Mutations in an antibody against a DUF1652 domain protein

The target is a DUF1652 domain-containing protein from the bacterium Stutzerimonas, and the sequence shown may be only one domain of it. The binder is an antibody Fv, a heavy and a light variable domain, with each chain numbered sequentially from its first residue. Everything here, structures and outcomes alike, is a structural model's prediction: likely, but not verified by experiment.

Target sequence: MPITFKMASAIVETAFTPLSCRCSHDLSSARIRIYDAATGEPRLLVAGIQMSGFGTAKAVSKLIGELRHELTVVSLYTSLHQPSRLNSD

Starting design: VH: EVQLQQSGPELVKPGASVKISCKASGYTFTDDDMNWVKQSHGKSLEWIGDIDPETGKISYNQKFKARATLTVDKSSSTAYMELRSLTSEDSAVYYCVKAILVDDFPFLMDVWGTGTTVTVSS VL: DIVMTQSPASLAVSLGQRATISCRASKSLSNGGNILVHWYQQKPGQPPKLLIYLAKNLESGVPVRFSGSGSGTDFTLNIHPVEEEDVATYYCQHSSEKPFTFGSGTKLEIK

Here is the predicted structure of the unmutated complex.
């Protein structure tokens, strides 16, 4: 079932707690920022996301999965270059 | 237009069972979760459980788990709830409720069925 | 189970005034669940209808005189200005974990 970008972005913004998440878009693509809620430190920024990725709950579930994978990749990269490291939940 | 059309009112005796149907239309039946909610005395709302029509995976509220059975028929886009061993406490209106699934979790109940009144005679 | 405590049980408001309905969760809703609270409107003889999702977002077709706020344990539904068609019972509900639970309802009347 189709859902609005408003509903889709609201769902995505809840999916990364305790990290904060903000979705925005222009005419043709979307942008997602995931950052530390307390410090504002950026953790992941993804741009150029097709609007179709927000069009249904299935697309949103896939998008959330991809973003979580990207967060894992970023966390692993940071862990490899730091002796003590942040572990995101 | 999403619609959930439920079966008509039921008058049943204590100890009997009832099976309520919920016919879905206006969306792909297997895309979203189906929930069941009890409304007692036109007031109290209680979640009974949910079923994923694609996989058949079910979660029950522990309060209802011993007596409730949720099923689906994909070919007719119809969900069913059977409630057994009825008592006067089961007299209520029962709703099927479509929920948007995110990560296989029924995140948001967005469309409610027409309701089915069950009256358990004394 | 998370208990959703809703107040008041009934509320009488003059046309054009503000109605404020509160909902409190029995524990802090965590891990995205701190906003997984939704509001439903049920008019007499009708099924409930989704009004506000994720604490603050209006469902399609809901007038902007409805607003929601809150996080953690404390949530509020505001109606301003109150209109005649707003006579209904309002329920909060959480979806942060199973079982999902509802507030006991607030009946809004026009005085």
């Amino acid at each position: 079932m189709p859902i609005t970008f408003k509903m889709a972005s609201a769902i995505v913004e809840t999916a990364f707690t305790p990290l904060s998440c903000r979705c925005s878009h222009d005419l043709s693509s979307a942008r997602i920022r995931i950052y530390d809620a307390a410090t504002g430190e950026p953790r992941l920024l993804v741009a150029g996301i097709q609007m179709s990725g927000f069009g249904t709950a299935k697309a949103v579930s896939k998008l959330i999965g991809e973003l979580r994978h990207e967060l894992t990749v970023v966390s692993l990269y940071t862990s490899l270059h730091q002796p003590s490291r942040l572990n995101s939940d | 237009e999403v619609q959930l059309q439920q079966s008509g009112p039921e008058l049943v005796k204590p100890g009997a069972s009832v099976k309520i149907s919920c016919k879905a239309s206006g969306y792909t039946f297997t895309d979203d979760d189906m929930n069941w909610v009890k409304q007692s005395h036109g007031k109290s709302l209680e979640w009974i459980g949910d079923i994923d029509p694609e996989t058949g995976k079910i979660s029950y509220n522990q309060k209802f788990k011993a007596r409730a059975t949720l099923t689906v028929d994909k070919s007719s886009s119809t969900a069913y709830m059977e409630l057994r061993s009825l008592t006067s406490e089961d007299s209520a209106v029962y709703y099927c409720v479509k929920a948007i699934l995110v990560d296989d979790f029924p995140f948001l109940m967005d469309v409610w069925g027409t309701g089915t009144t069950v009256t358990v005679s004394s | 189970d998370i208990v959703m405590t809703q107040s008041p049980a009934s509320l009488a408001v003059s046309l054009g005034q503000r109605a404020t309905i509160s909902c409190r969760a029995s524990k802090s809703l965590s891990n995205g669940g701190n906003i997984l609270v939704h509001w439903y409107q049920q008019k007499p003889g009708q099924p409930p209808k989704l009004l506000i999702y994720l604490a603050k977002n209006l469902e399609s077709g809901v007038p902007v005189r409805f607003s929601g706020s809150g996080s953690g344990t404390d949530f509020t539904l505001n109606i301003h200005p109150v209109e005649e068609e707003d006579v209904a019972t309002y329920y909060c509900q959480h979806s942060s974990e199973k079982p999902f639970t509802f507030g006991s309802g607030t009946k809004l009347e026009i005085k």

The site is formed mainly by two target helices. One supplies Lys6, Met7, Ala10, Ile11 and Thr14; the other supplies Lys58, Ser61 and Arg68. Met1 and Thr17 lie in loops at the edge. The surface is therefore a greasy patch with positive charges around it. In the starting model, heavy Ile100, Val102, Phe107 and Leu108, all in CDR-H3, cover Met7 and Ile11, while heavy Asp31, Glu54 and Asp103 pair with the positive charges. Light Ile35, Tyr53 and Leu54 cover the first helix from the other side. Each variant below is compared with the best design so far, called the reference.

What happens if heavy Ile100, in the middle of CDR-H3, loses one carbon through I100V? The variant ranks far lower, and the reference stays as it is. Ile100 rests against target Met7; with Val100 the model no longer settles on a pose it trusts, so there are no new contacts to compare. The smaller side chain may simply fill less of the space beside Met7.

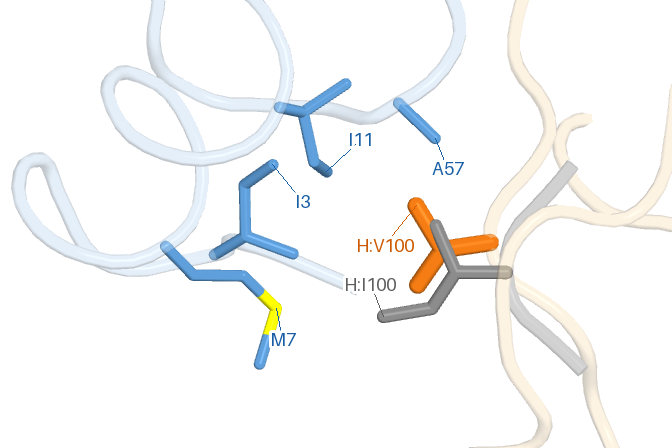
Close-up of heavy I100V, with target residues Ile3, Met7, Ile11 and Ala57 in blue, the old side chain in gray and the new one in orange. Throughout, dashed lines are the polar contacts of just the one model drawn; only those that persist from model to model count as bonds in the text.

Can a charged residue that already has a partner be swapped for a greasy one? The mutation is D103L, also in heavy CDR-H3. It ranks higher, and the variant becomes the new reference. Asp103 forms a salt bridge with target Arg68, and its backbone hydrogen-bonds to Ser61. Leu103 gives up the salt bridge, keeps the backbone bond, and lies against Ser61 and Ile64. A likely reason is that a nonpolar side chain suits Ile64 better than a charged one does.

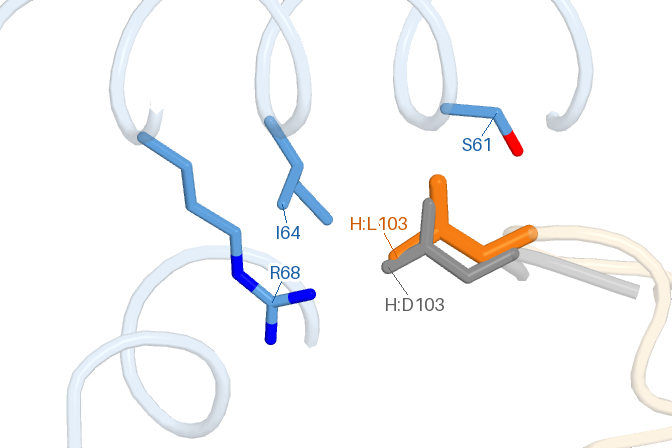
Close-up of heavy D103L, with target residues Ser61, Ile64 and Arg68.

Do three changes at scattered positions help: heavy G26N in CDR-H1, heavy L101F in CDR-H3, and light Y53H in the framework beside CDR-L2? Predicted binding is greatly reduced, and the reference is kept. Before the change, Gly26 only grazes target Met1, Leu101 makes slight contact with Ala57 and Ser61, and light Tyr53 covers Met7. The variant has no dependable pose, so the model cannot show which of the three mutations does the damage.

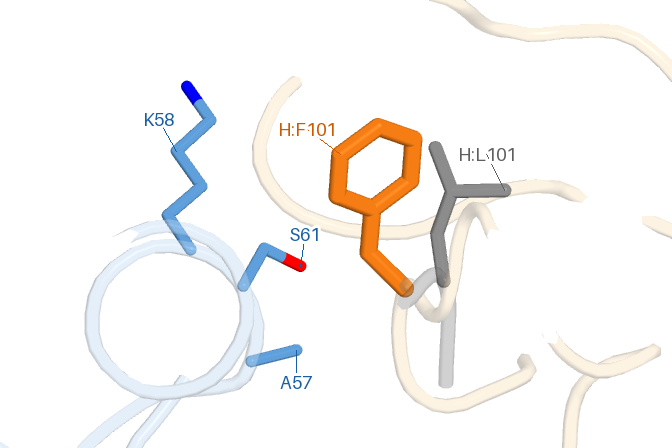
Close-up of heavy L101F, with the variant laid onto the earlier design's pose and target residues Ala57, Lys58 and Ser61 shown.

What if the binder gains bulk and a charge together, through heavy T30R in CDR-H1, heavy I100Y in CDR-H3 and light L54F in CDR-L2? This variant ranks lower and is set aside. Tyr100 reaches more of the target than Ile100 did, touching Met1 and Ile3 as well as Met7. Light Phe54 keeps Ala10 and Ile11 but loses Thr14, which light Ile35 also lets go, and the backbone bond from light Leu58 to Lys6 disappears. Arg30, where Thr30 had no lasting contact, now sits near Lys58. Two positive charges close together would be expected to repel, though the three mutations cannot be judged separately.

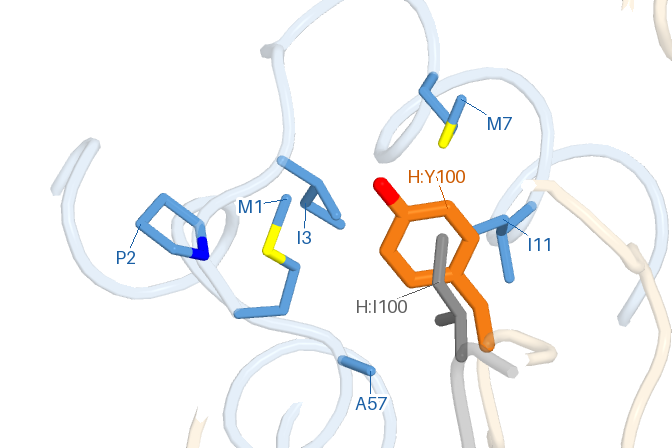
Close-up of heavy I100Y, with target residues Met1, Pro2, Ile3, Met7, Ile11 and Ala57.

Could a CDR-H3 residue that does little at the interface be put to work? Heavy P106F tests this, and it ranks higher, so it is carried forward. Pro106 has no lasting contact with the target, whereas Phe106 lies against Ile11. Heavy Val102 also gains Ala57, Val60 and Ser61, while heavy Phe107 loses Ile11 and light Ile35 loses Thr14. The gain plausibly comes from the large nonpolar ring now offered to Ile11.

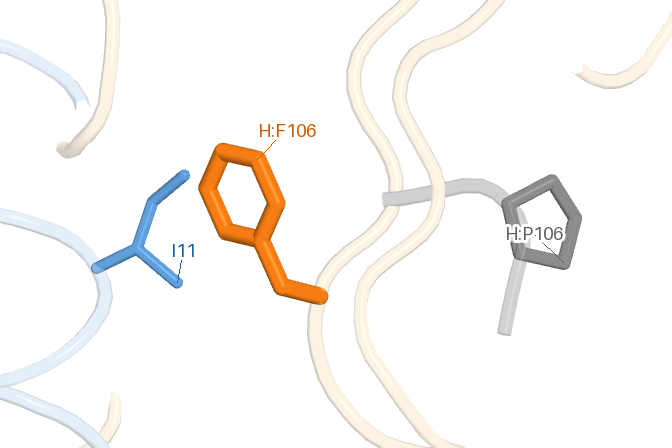
Close-up of heavy P106F, with the old binder laid onto the new pose and target residue Ile11 shown.

What follows from changing heavy D31T in CDR-H1, light Y53R in the framework and light L58F in CDR-L2 all at once? The variant ranks far lower, and the reference does not change. There, heavy Asp31 forms a salt bridge with Lys58, and its side chain hydrogen-bonds to the backbone of Met1. Light Tyr53 covers Met7, and the backbone of light Leu58 bonds to Lys6. No trustworthy pose replaces these contacts. Losing a negative charge near Lys58 and adding a positive one on the light chain may both hurt, but the blame cannot be divided.

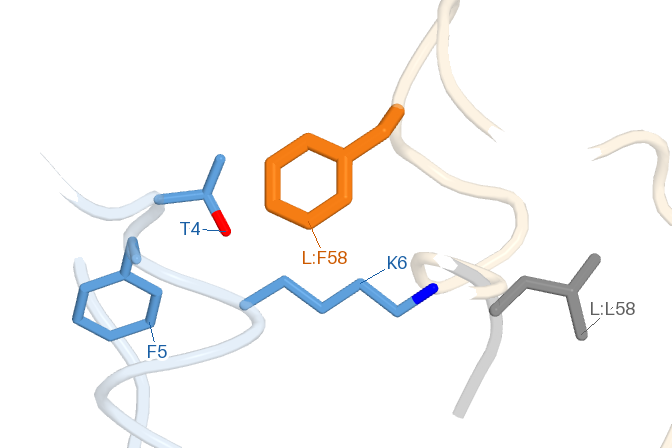
Close-up of light L58F, with the variant laid onto the earlier design's pose and target residues Thr4, Phe5 and Lys6 shown.

Would a slimmer greasy residue do as well as the new phenylalanine? Here heavy F106L comes with light L58G and light S60F, both in CDR-L2. The variant ranks lower and is dropped. Leu106 still touches Ile11, and Gly58 still bonds to Lys6, as it can because that bond comes from the backbone. Ser60 had only brushed Thr4, and Phe60 finds no stable partner. Light Ile35 gains Thr14 and light Leu54 gains Ile11, but heavy Phe105 loses Ile11. These mixed contacts do not clearly explain the drop.

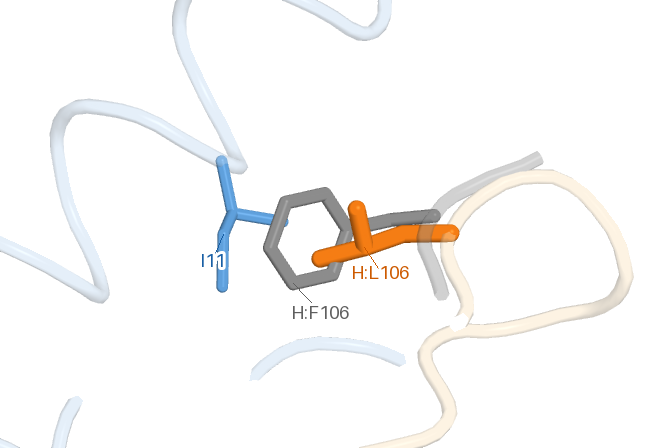
Close-up of heavy F106L, with target residue Ile11.

Can larger aromatic residues on the light chain cover more of the first helix? The variant joins light N31Y in CDR-L1 and light Y53W in the framework with heavy L101Q in CDR-H3. Predicted binding is improved, and this becomes the reference. Asn31 had no settled contact, while Tyr31 lies against Thr14 and Thr17. Tyr53 covered Met7 alone; Trp53 spans Lys6, Met7 and Ala10. Gln101 grazes Ala57 and Ser61 much as Leu101 did. Elsewhere, heavy Phe105 gains Thr14, light Asn34 hydrogen-bonds to Thr14 and light Asn57 meets Lys6, while light Leu54 loses Ala10 and light Leu58 loses its backbone bond. The broader aromatic cover may account for the gain, though the mutations were not tested singly.

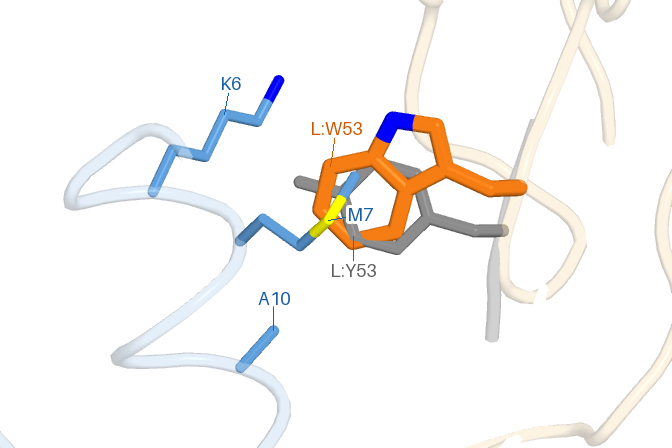
Close-up of light Y53W, with target residues Lys6, Met7 and Ala10.

If larger aromatics can serve the light chain, does one serve heavy position 100? With I100W, the variant ranks far lower, and the reference remains. Ile100 now sits against Ile3 and Met7. Trp100 keeps Ile3, loses Met7, and spreads over Ile11, Gly55, Thr56, Ala57 and Val60. Heavy Asp52 even gains a salt bridge with Lys58, while heavy Tyr27 loses Met1 and heavy Phe105 loses Thr14. The count of neighbors does not explain so large a fall; the tryptophan may be too bulky for this spot.

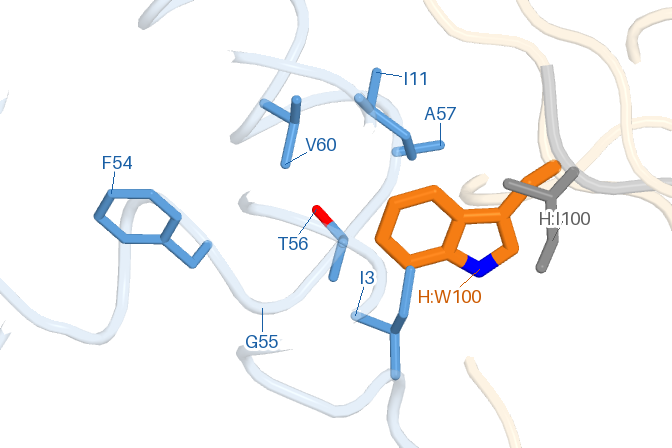
Close-up of heavy I100W, with target residues Ile3, Ile11, Phe54, Gly55, Thr56, Ala57 and Val60.

Does the length of an acidic side chain matter beside Lys58? Heavy E54D in CDR-H2 shortens it by one carbon, and predicted binding is essentially unchanged, so the reference is kept. Glu54 and Asp54 both form the salt bridge with Lys58. Their shared negative charge is probably what counts.

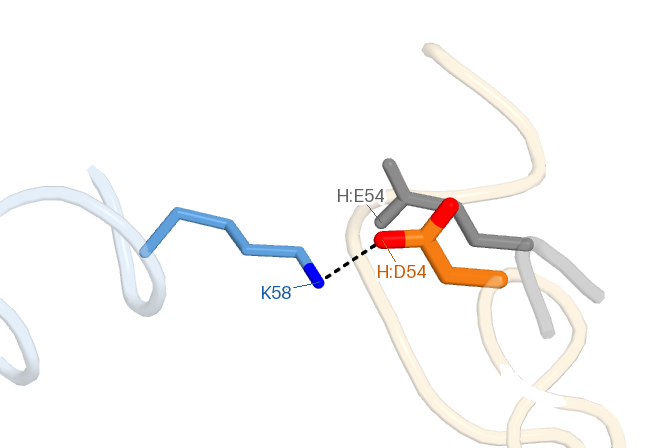
Close-up of heavy E54D, with target residue Lys58.

What if heavy F106P restores the original proline while light W53Y restores the original tyrosine and light N57V alters CDR-L2? The variant ranks far lower and is not adopted. Pro106 again lacks a firm contact, where Phe106 had Ile11. Tyr53 holds only Met7, where Trp53 also had Lys6 and Ala10, and Val57 merely skims Lys6 and Ala10. Heavy Phe105 loses Ala15 and Ile64, and light Tyr31 loses Thr14. Light Leu54 regains Ala10 and light Leu58 its bond to Lys6, but that is not enough. Less aromatic surface is a reasonable explanation for the mutations as a group.

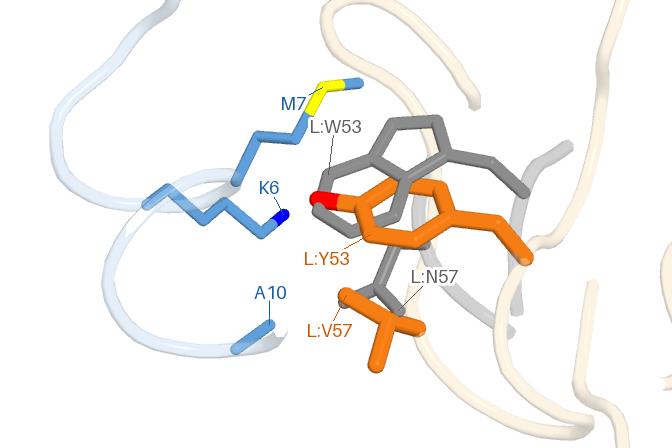
Close-up of light W53Y and light N57V, with target residues Lys6, Met7 and Ala10.

Could heavy Leu103 carry a positive charge instead, through L103K? It ranks lower, and the reference stands. Leu103 touches Ser61 and Ile64; Lys103 keeps only Ser61, and heavy Val102 loses Val60. A charged side chain is a poorer match for Ile64.

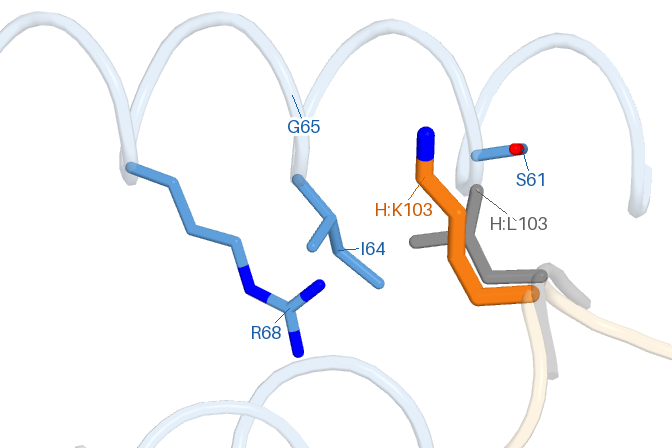
Close-up of heavy L103K, with target residues Ser61, Ile64, Gly65 and Arg68.

Does a longer acid help in CDR-H1? In heavy D32E, predicted binding stays about the same, and the reference is retained. Asp32 grazes Met1 and Ala57, while Glu32 lies more fully against Met1. The charge is the same, and the extra contact brings no predicted benefit.

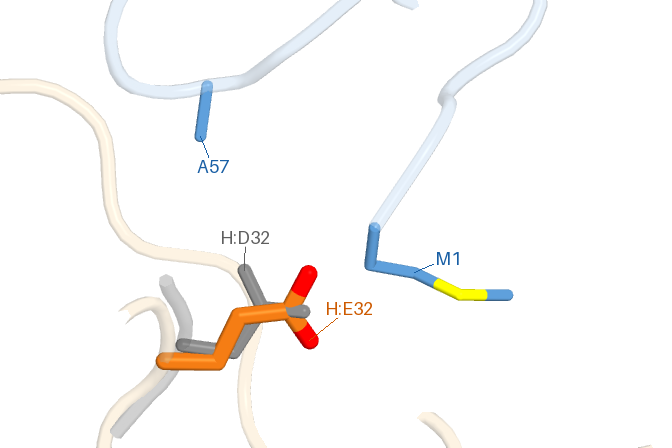
Close-up of heavy D32E, with target residues Met1 and Ala57.

How much depends on heavy Phe105 and light Tyr31? This variant combines heavy F105V in CDR-H3 with light Y31K and light G32H in CDR-L1. It ranks lower and is discarded. Phe105 touches Ile11, Thr14, Ala15 and Ile64; Val105 keeps only Ala15. Tyr31 covers Thr14 and Thr17, but Lys31 holds neither. His32 gains Thr17, where Gly32 had only slight contacts, and light Asn34 trades its hydrogen bond to Thr14 for simple packing. The loss of aromatic surface probably contributes, without showing which mutation matters most.

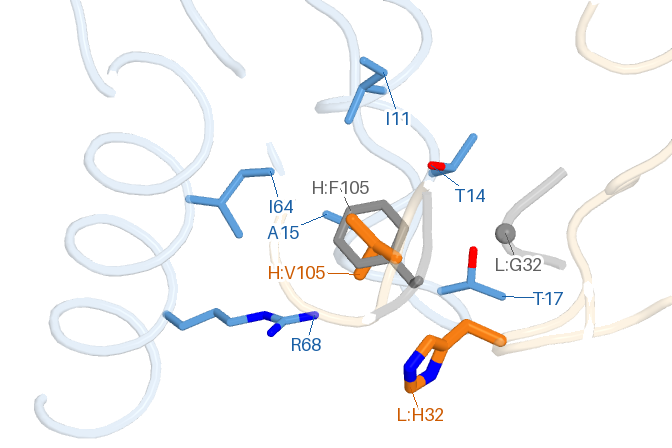
Close-up of heavy F105V and light G32H, with target residues Ile11, Thr14, Ala15, Thr17, Ile64 and Arg68.

Finally, what if heavy D31W in CDR-H1 and heavy F106I in CDR-H3 are joined by light W53A, which strips that side chain almost bare? The variant ranks far lower, and the reference holds. In it, Asp31 only lightly meets Met1 and Lys58, Phe106 covers Ile11, and Trp53 spans Lys6, Met7 and Ala10. The model offers no reliable pose for the variant. Removing the large ring at light 53 may be costly, but the other two mutations could share the blame.

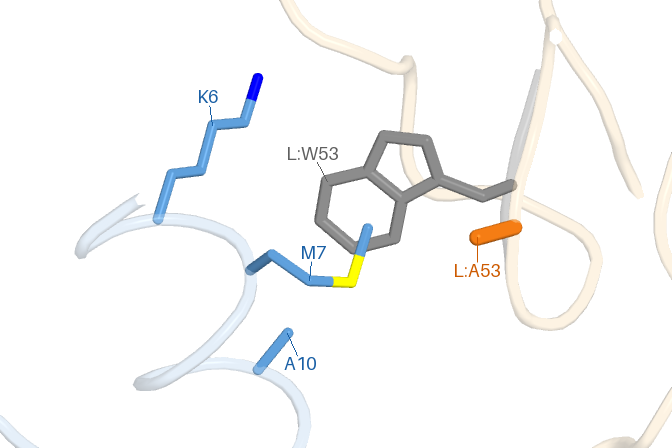
Close-up of light W53A, with target residues Lys6, Met7 and Ala10.

The best design overall is therefore the starting antibody with heavy D103L, P106F and L101Q and light N31Y and Y53W. It ranks far higher than the start, and its predicted interface is confident.

Final design: VH: EVQLQQSGPELVKPGASVKISCKASGYTFTDDDMNWVKQSHGKSLEWIGDIDPETGKISYNQKFKARATLTVDKSSSTAYMELRSLTSEDSAVYYCVKAIQVLDFFFLMDVWGTGTTVTVSS VL: DIVMTQSPASLAVSLGQRATISCRASKSLSYGGNILVHWYQQKPGQPPKLLIWLAKNLESGVPVRFSGSGSGTDFTLNIHPVEEEDVATYYCQHSSEKPFTFGSGTKLEIK

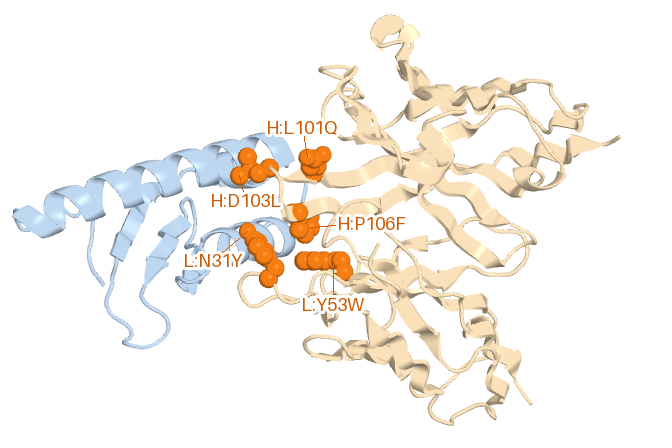
The whole final complex, with the target in pale blue, the binder in pale orange, and the side chains that differ from the start as orange spheres.

What does this target want from a binder? The predictions favor a greasy CDR-H3 laid over the two helices. Heavy 100 is best left as isoleucine: valine and tryptophan each fall far on their own, and tyrosine falls in company. Heavy 103 favors leucine over aspartate or lysine, beside Ile64. Heavy 106 favors phenylalanine over proline; leucine and isoleucine appear only in losing combinations, so their own effects are uncertain. Heavy Phe105 looks worth keeping, on similarly mixed evidence.

On the light chain, broad aromatics at 31 and 53 seem to suit the first helix, although their gains came together with heavy L101Q. Near Lys58, an acid at heavy 54 is favored, and either length serves. Best avoided are a positive charge at heavy 103 and, more tentatively, positive charges at heavy 30 and light 31 and 53. More contacts alone are no guide: tryptophan at heavy 100 gains several and still ranks far lower.